The target is a bacterial TRAM domain-containing protein: MARPRPEKQQEETKPAPAQPATRTVLSMQLRIGDRFSDETGAWEVVGRPYTTEGGKIVHARVQRVGQPASVEVRSWDAFKRISVRRATTEEGS

The starting design is a 92-residue minibinder: NKKKELRKIIKILDEKLANEELTAEELLKFMKKSIKIIKNREADIDDAQYAFNMMSLAFYYLIEKGKLSKSQIKELKKAQKEMAKELKKALQ

Folding the sequences together gives this model.
Amino acid sequence: MARPRPEKQQEETKPAPAQPATRTVLSMQLRIGDRFSDETGAWEVVGRPYTTEGGKIVHARVQRVGQPASVEVRSWDAFKRISVRRATTEEGS
Amino acid sequence: NKKKELRKIIKILDEKLANEELTAEELLKFMKKSIKIIKNREADIDDAQYAFNMMSLAFYYLIEKGKLSKSQIKELKKAQKEMAKELKKALQ
């Protein structure tokens, strides 16, 4: 499985219009509001992650962007890194 | 104010996992602190559940990296079970 190259953050030239920053996080580090894409479309995390299998498997409720009735549980291996678009948070800056 | 203590632990764990800097001694210390906080009813229940899940992942991470002695595995497993027990009590 090919791993995408991490994108260098543009910290200069004030690209103000693109506010959701792209970052790569562990699956347990997903936050409500994070958006990610896969072969089936664009998704948004809507539940705080939790684990099963003694920490080996991470789960989170997600929904298709723009389709609130599409909630399902998505699962990842604990060490899976996920590229997400995350809105700027005041504590995160 | 006291609810912030567990959030601080979660933040430190998050950073150490992201940087691959977490040690068994640190994880055990965080588990024991978290048990005390939960026992004393000093944590938001959602934060306590999140901390337990994060520490379970951290424990698995250390096992997979081969960074644990047999003694450390035993101690961490015991702490994990105690945290689960206290979390269950707090949910009642």

The site on the target combines nonpolar side chains (Leu26, Met28, Ala78, Phe79), polar and charged ones (Gln29, Arg48, Thr51, Arg81) and a loop through Gly54 and Gly55. The binder meets it mainly with helix 3, helped by helix 1. All structures and binding outcomes here are computed predictions, not laboratory measurements.

Problem 1. What does p.Ala18Thr/p.Asn53Leu, in binder helices 1 and 3, do to the starting design?

Solution. Computed binding goes down, and the variant cannot be placed reliably. Binder Ala18 only grazes target Gln29 and Arg81, whereas Asn53 rests against target Tyr50 and Thr51 and hydrogen-bonds to the latter's backbone and side chain. Leucine's side chain cannot make those bonds, a plausible cause, though either change could contribute.

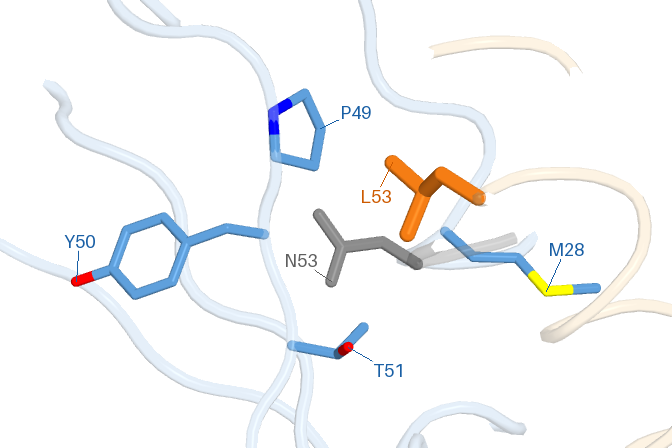
The change p.Asn53Leu, with the old side chain gray, the new one orange, and target Met28, Pro49, Tyr50 and Thr51 blue. The close-ups each come from a single predicted structure, whose polar contacts are dashed; some don't hold up in repeat predictions, and the text doesn't count them.

Problem 2. How does p.Asp14Ser/p.Asn53His compare with the running best, still the starting design?

Solution. It ranks worse, with no dependable pose. The original Asp14, on helix 1, hydrogen-bonds to target Gln29, so two polar attachments are altered together and their effects cannot be separated.

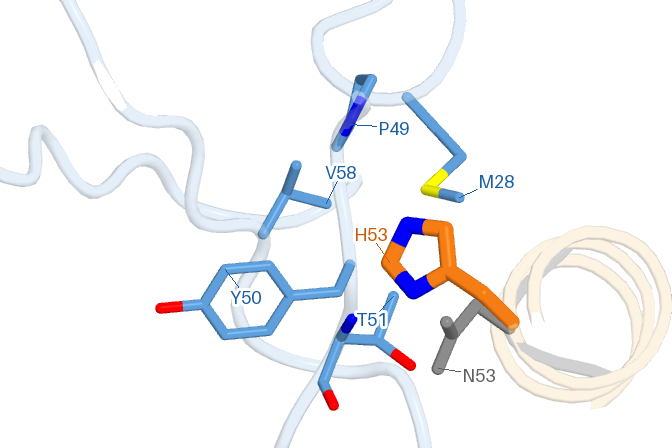
The change p.Asn53His, overlaid on the earlier pose, near target Tyr50 and Thr51.

Problem 3. What follows from p.Asn53Tyr alone?

Solution. The modelled interaction gets weaker and its geometry becomes uncertain. Tyrosine can form hydrogen bonds, but its hydroxyl probably reaches too far to replace the compact amide at target Thr51.

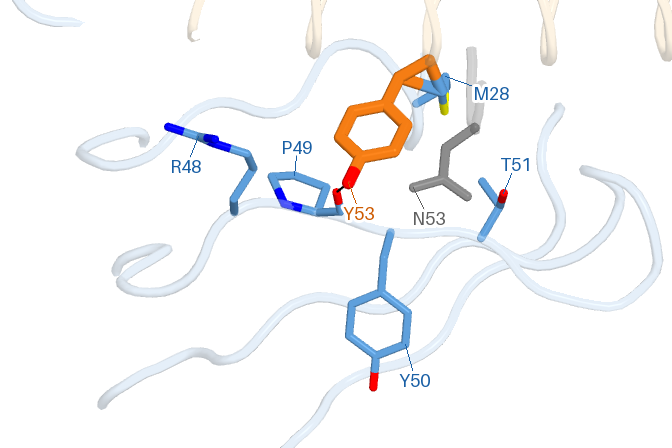
The change p.Asn53Tyr beside target Pro49, Tyr50 and Thr51.

Problem 4. How does p.Tyr50Leu, on helix 3, fare?

Solution. The predicted effect is negative, and no clear arrangement emerges. Binder Tyr50 lies against target Met28 and Arg48 and hydrogen-bonds to the Met28 backbone. Leucine lacks both the ring and the hydroxyl that presumably secure this spot.

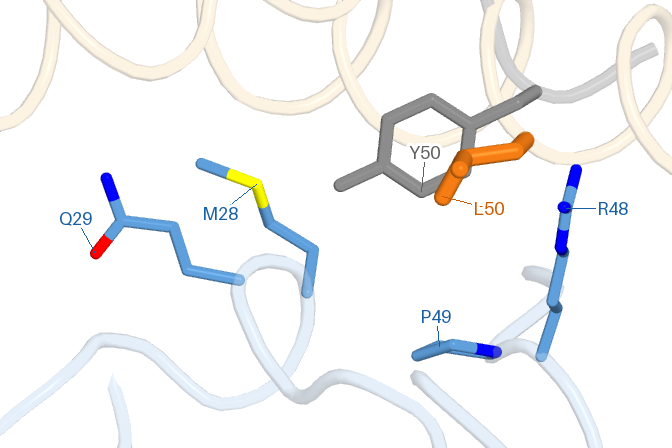
The change p.Tyr50Leu near target Met28 and Arg48.

Problem 5. What happens with p.Leu17Tyr, on helix 1?

Solution. It is predicted to impair binding. Binder Leu17 has no consistent target contact and the variant's placement is uncertain, so contacts do not explain the result.

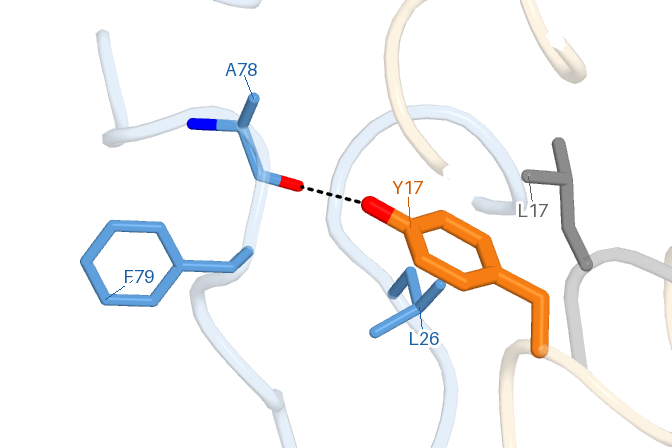
The change p.Leu17Tyr with target Leu26, Ala78 and Phe79.

Problem 6. Which way does p.Asp14Phe move the prediction?

Solution. Computed binding goes down, leaving the pose unresolved. A bulky nonpolar ring probably suits the amide of target Gln29 less well than the hydrogen-bonding aspartate does.

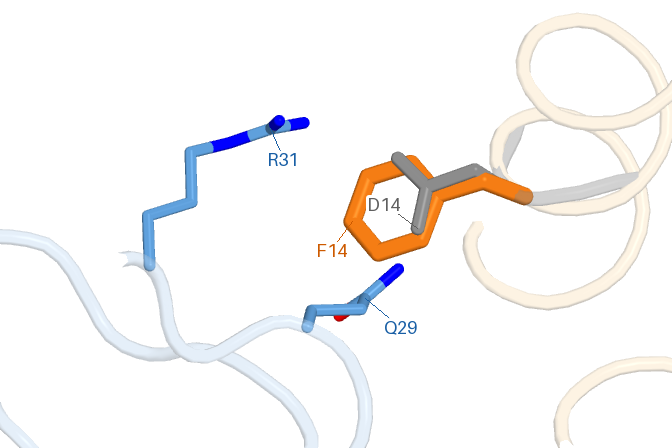
The change p.Asp14Phe, overlaid on the earlier pose, near target Gln29 and Arg31.

Problem 7. What is the effect of p.Met54Val, on helix 3?

Solution. The design ranks worse and has no trustworthy placement. Binder Met54 nestles against target Met28. Valine is also nonpolar, but it may be too short to reach, and its branching is less favorable in a helix.

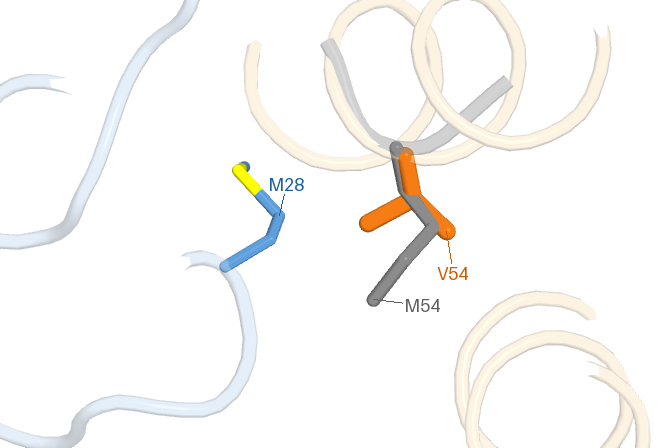
The change p.Met54Val, overlaid on the earlier pose, beside target Met28.

Problem 8. How does p.Asp14Ile/p.Tyr60Asp compare?

Solution. The modelled interaction weakens, with no reliable structure to inspect. Binder Tyr60, on helix 3, covers target Gly55, Lys56, Ala78 and Phe79, a surface that a small charged group probably fits poorly. Isoleucine also removes a polar partner for target Gln29, so either change may be responsible.

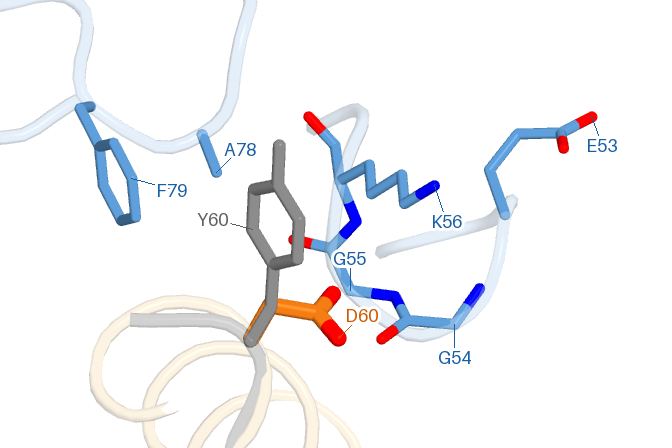
The change p.Tyr60Asp, overlaid on the earlier pose, near target Gly55, Lys56, Ala78 and Phe79.

Problem 9. What does p.Leu57Asn, on helix 3, do?

Solution. Its predicted effect is negative, and the binder's position becomes doubtful. Leu57 sits against target Met28 and Ala78, nonpolar neighbors unlikely to compensate an amide for leaving water.

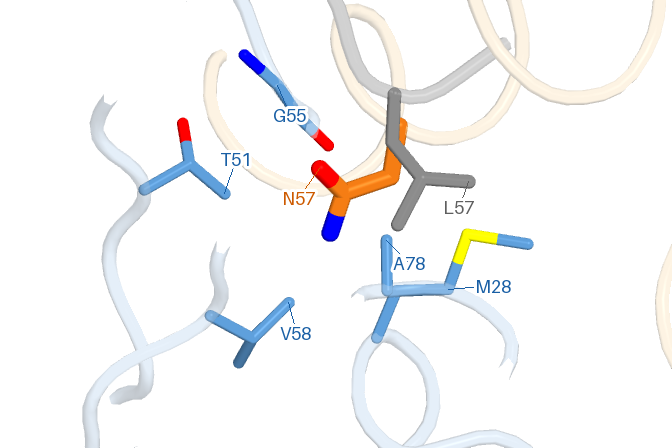
The change p.Leu57Asn among target Met28, Val58 and Ala78.

Problem 10. Where does p.Leu17Trp/p.Asn53His rank?

Solution. It ranks worse, without a settled pose. Histidine may fail to reproduce asparagine's bonds to target Thr51, but the bulky tryptophan at binder position 17 could also matter.

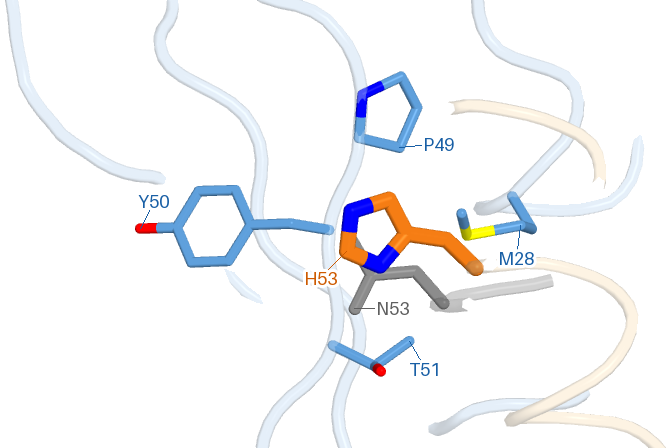
The change p.Asn53His beside target Met28, Tyr50 and Thr51.

Problem 11. What comes of p.Met54His?

Solution. Computed binding falls, and the new contacts are uncertain. Together with the valine trial, this suggests that target Met28 prefers a long, flexible, nonpolar partner here.

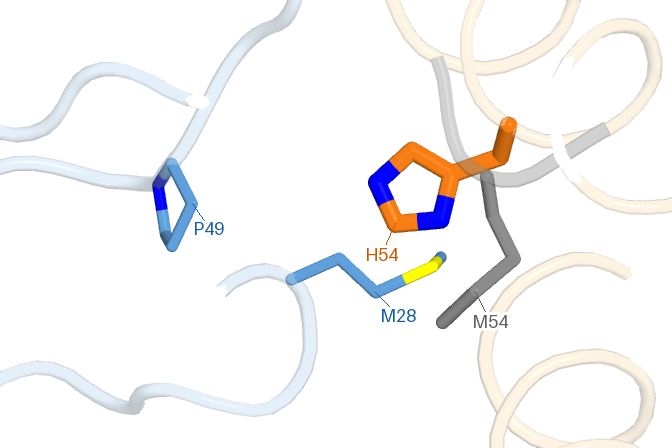
The change p.Met54His near target Met28 and Pro49.

Problem 12. How does the design respond to p.Asn53Ile?

Solution. The change is predicted to impair binding and yields no convincing complex. Isoleucine's side chain cannot hydrogen-bond to target Thr51; with the tyrosine result, this implies that both size and polarity matter. The starting design remains the running best.

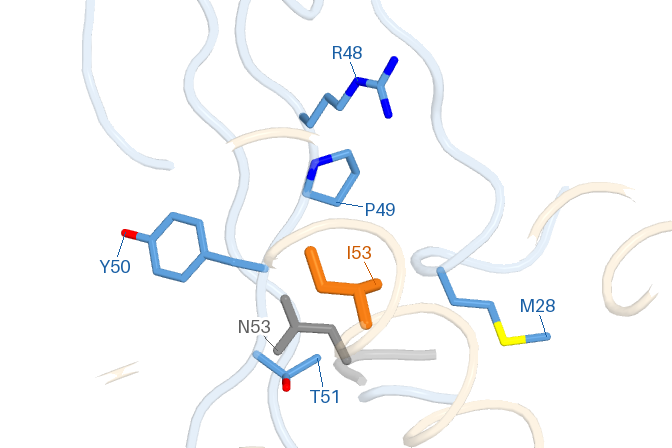
The change p.Asn53Ile beside target Pro49, Tyr50 and Thr51.

Problem 13. What is the effect of p.Tyr61Phe, on helix 3?

Solution. The modelled interaction gets much stronger, and this becomes the running best. Binder Tyr61 contacts only target Phe79, whereas Phe61 also reaches Leu26 and Ala78. Losing the hydroxyl probably lets the ring settle into this nonpolar patch without burying a polar group. Elsewhere, binder Asp14 and Glu20 gain salt bridges to target Arg31 and Arg81, respectively.

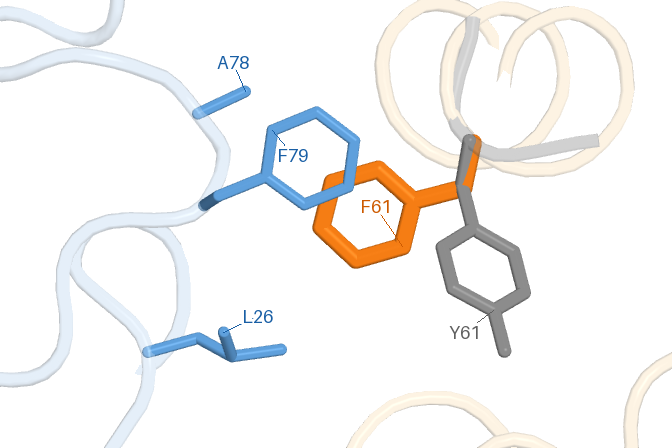
The change p.Tyr61Phe with target Leu26, Ala78 and Phe79.

Problem 14. What happens with p.Asp14His/p.Tyr60Phe?

Solution. Computed binding drops sharply, and the pose is no longer dependable. Histidine removes the negative charge that pairs with target Arg31, while phenylalanine keeps the ring at position 60 but loses its hydroxyl. This trial cannot tell which matters more.

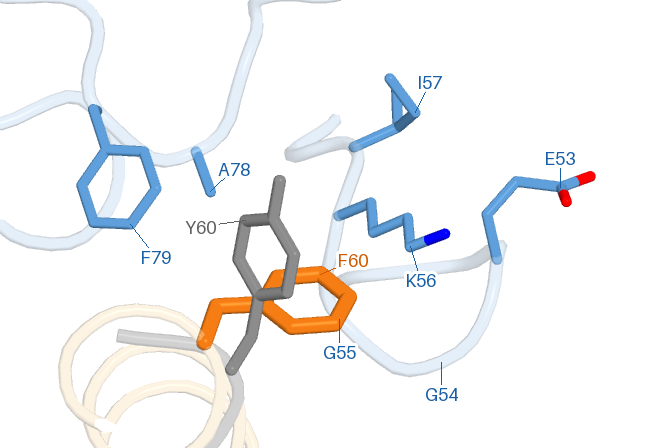
The change p.Tyr60Phe near target Gly55, Lys56, Ala78 and Phe79.

Problem 15. How does p.Ser56Ala, on helix 3, fare?

Solution. It is predicted to improve binding and joins Phe61 in the running best. Both serine and alanine merely brush target Thr51, Gly54 and Gly55, so contacts offer no explanation. Alanine's greater preference for helices may help.

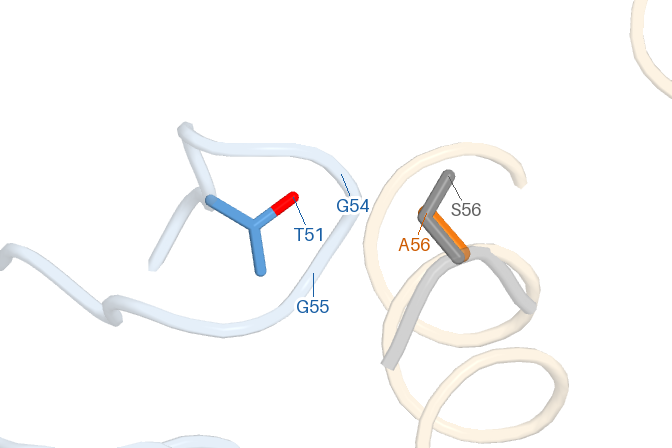
The change p.Ser56Ala beside target Thr51, Gly54 and Gly55.

Problem 16. What does p.Ala18Tyr do?

Solution. The design ranks worse. Tyrosine leans on target Gln29, which alanine only skims; the backbone of binder Asp46 gains a hydrogen bond to target Arg48, and binder Asn53 meets target Met28. These added contacts do not account for the decline.

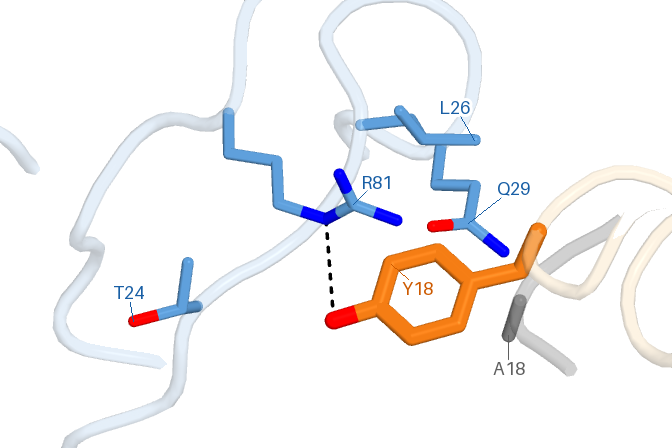
The change p.Ala18Tyr near target Leu26, Gln29 and Arg81.

Problem 17. How does p.Asp14Ser/p.Ile37Leu compare?

Solution. The predicted effect is positive, and both changes are carried forward. Ser14 keeps the backbone and side-chain hydrogen bonds to target Gln29 but gives up the salt bridge to Arg31. Binder position 37, on helix 2, has no lasting target contact before or after. The backbone of binder Ala18 now hydrogen-bonds to target Arg81 and binder Leu57 reaches target Thr51, while salt bridges from binder Glu20 and Asp46 to target Arg81 and Arg48 disappear. Neither change can be credited alone, but serine's acceptance here suggests that His53 is the liability in the second trial.

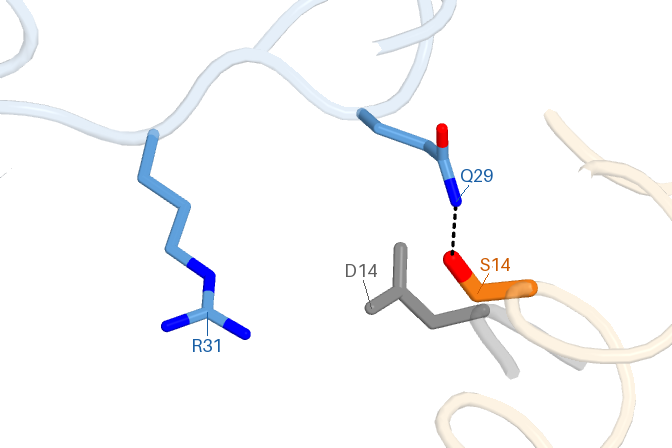
The change p.Asp14Ser beside target Gln29 and Arg31.

Problem 18. What follows from p.Ala56Phe?

Solution. The modelled interaction gets much weaker, with no credible placement. Alanine lightly touches target Thr51, Gly54 and Gly55, and the gap there is probably too narrow for a ring.

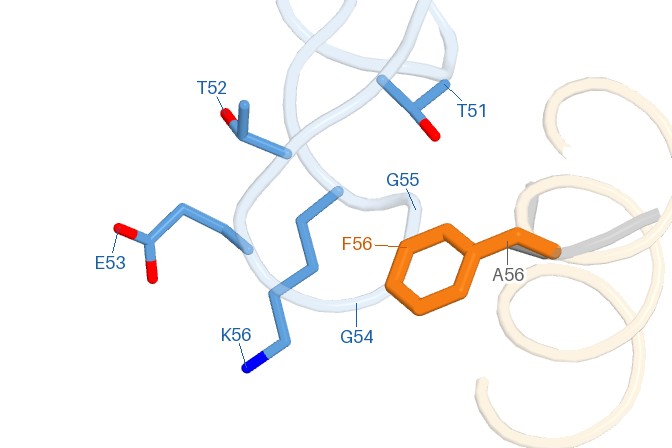
The change p.Ala56Phe, overlaid on the earlier pose, near target Thr51, Gly54 and Gly55.

Problem 19. Where does p.Glu15Asp/p.Leu57Phe rank?

Solution. It ranks far worse and is not kept. Neither residue at position 15, on helix 1, steadily contacts the target. Phe57 retains target Met28 and Ala78 and trades Thr51 for Leu26 and Val58. Binder Glu20 regains its salt bridge, but binder Ala18 and Tyr50 lose their hydrogen bonds to target Arg81 and Met28, and binder Phe61 leaves target Ala78. The larger ring may displace its neighbors, although aspartate could also destabilize helix 1.

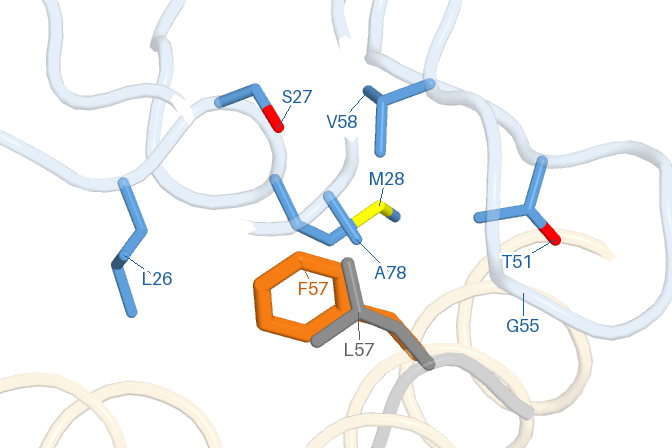
The change p.Leu57Phe among target Leu26, Met28, Val58 and Ala78.

The best design overall carries p.Asp14Ser/p.Ile37Leu/p.Ser56Ala/p.Tyr61Phe, ranks far better than the start and has a confidently predicted interface. Its sequence is: NKKKELRKIIKILSEKLANEELTAEELLKFMKKSIKLIKNREADIDDAQYAFNMMALAFYFLIEKGKLSKSQIKELKKAQKEMAKELKKALQ

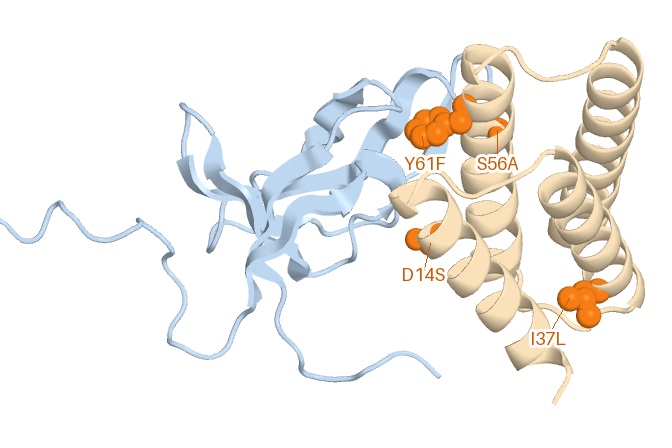
The final complex, with the target pale blue, the binder pale orange and side chains that differ from the start as orange spheres.

Against this target, the predictions favor a closely fitted, largely nonpolar face on binder helix 3: flexible Met54 against target Met28, medium-sized Leu57 against Met28 and Ala78, and Phe61, the clearest single gain, on target Leu26, Ala78 and Phe79. Binder Tyr60 extends this face, though it is never varied alone, and position 56 is best kept small, preferably alanine.

They also favor well-placed hydrogen bonds: binder Asn53 to target Thr51, binder Tyr50 to the target Met28 backbone, and a small polar residue at binder position 14 to target Gln29. Binder Asp47 pairs with target Arg48 and binder Glu64 touches target Phe79, but neither is tested. The predictions argue against replacing binder Tyr50 or Asn53, putting polar side chains at 54 or 57, shortening 54, and introducing rings at 14, 17, 18, 56 and probably 57.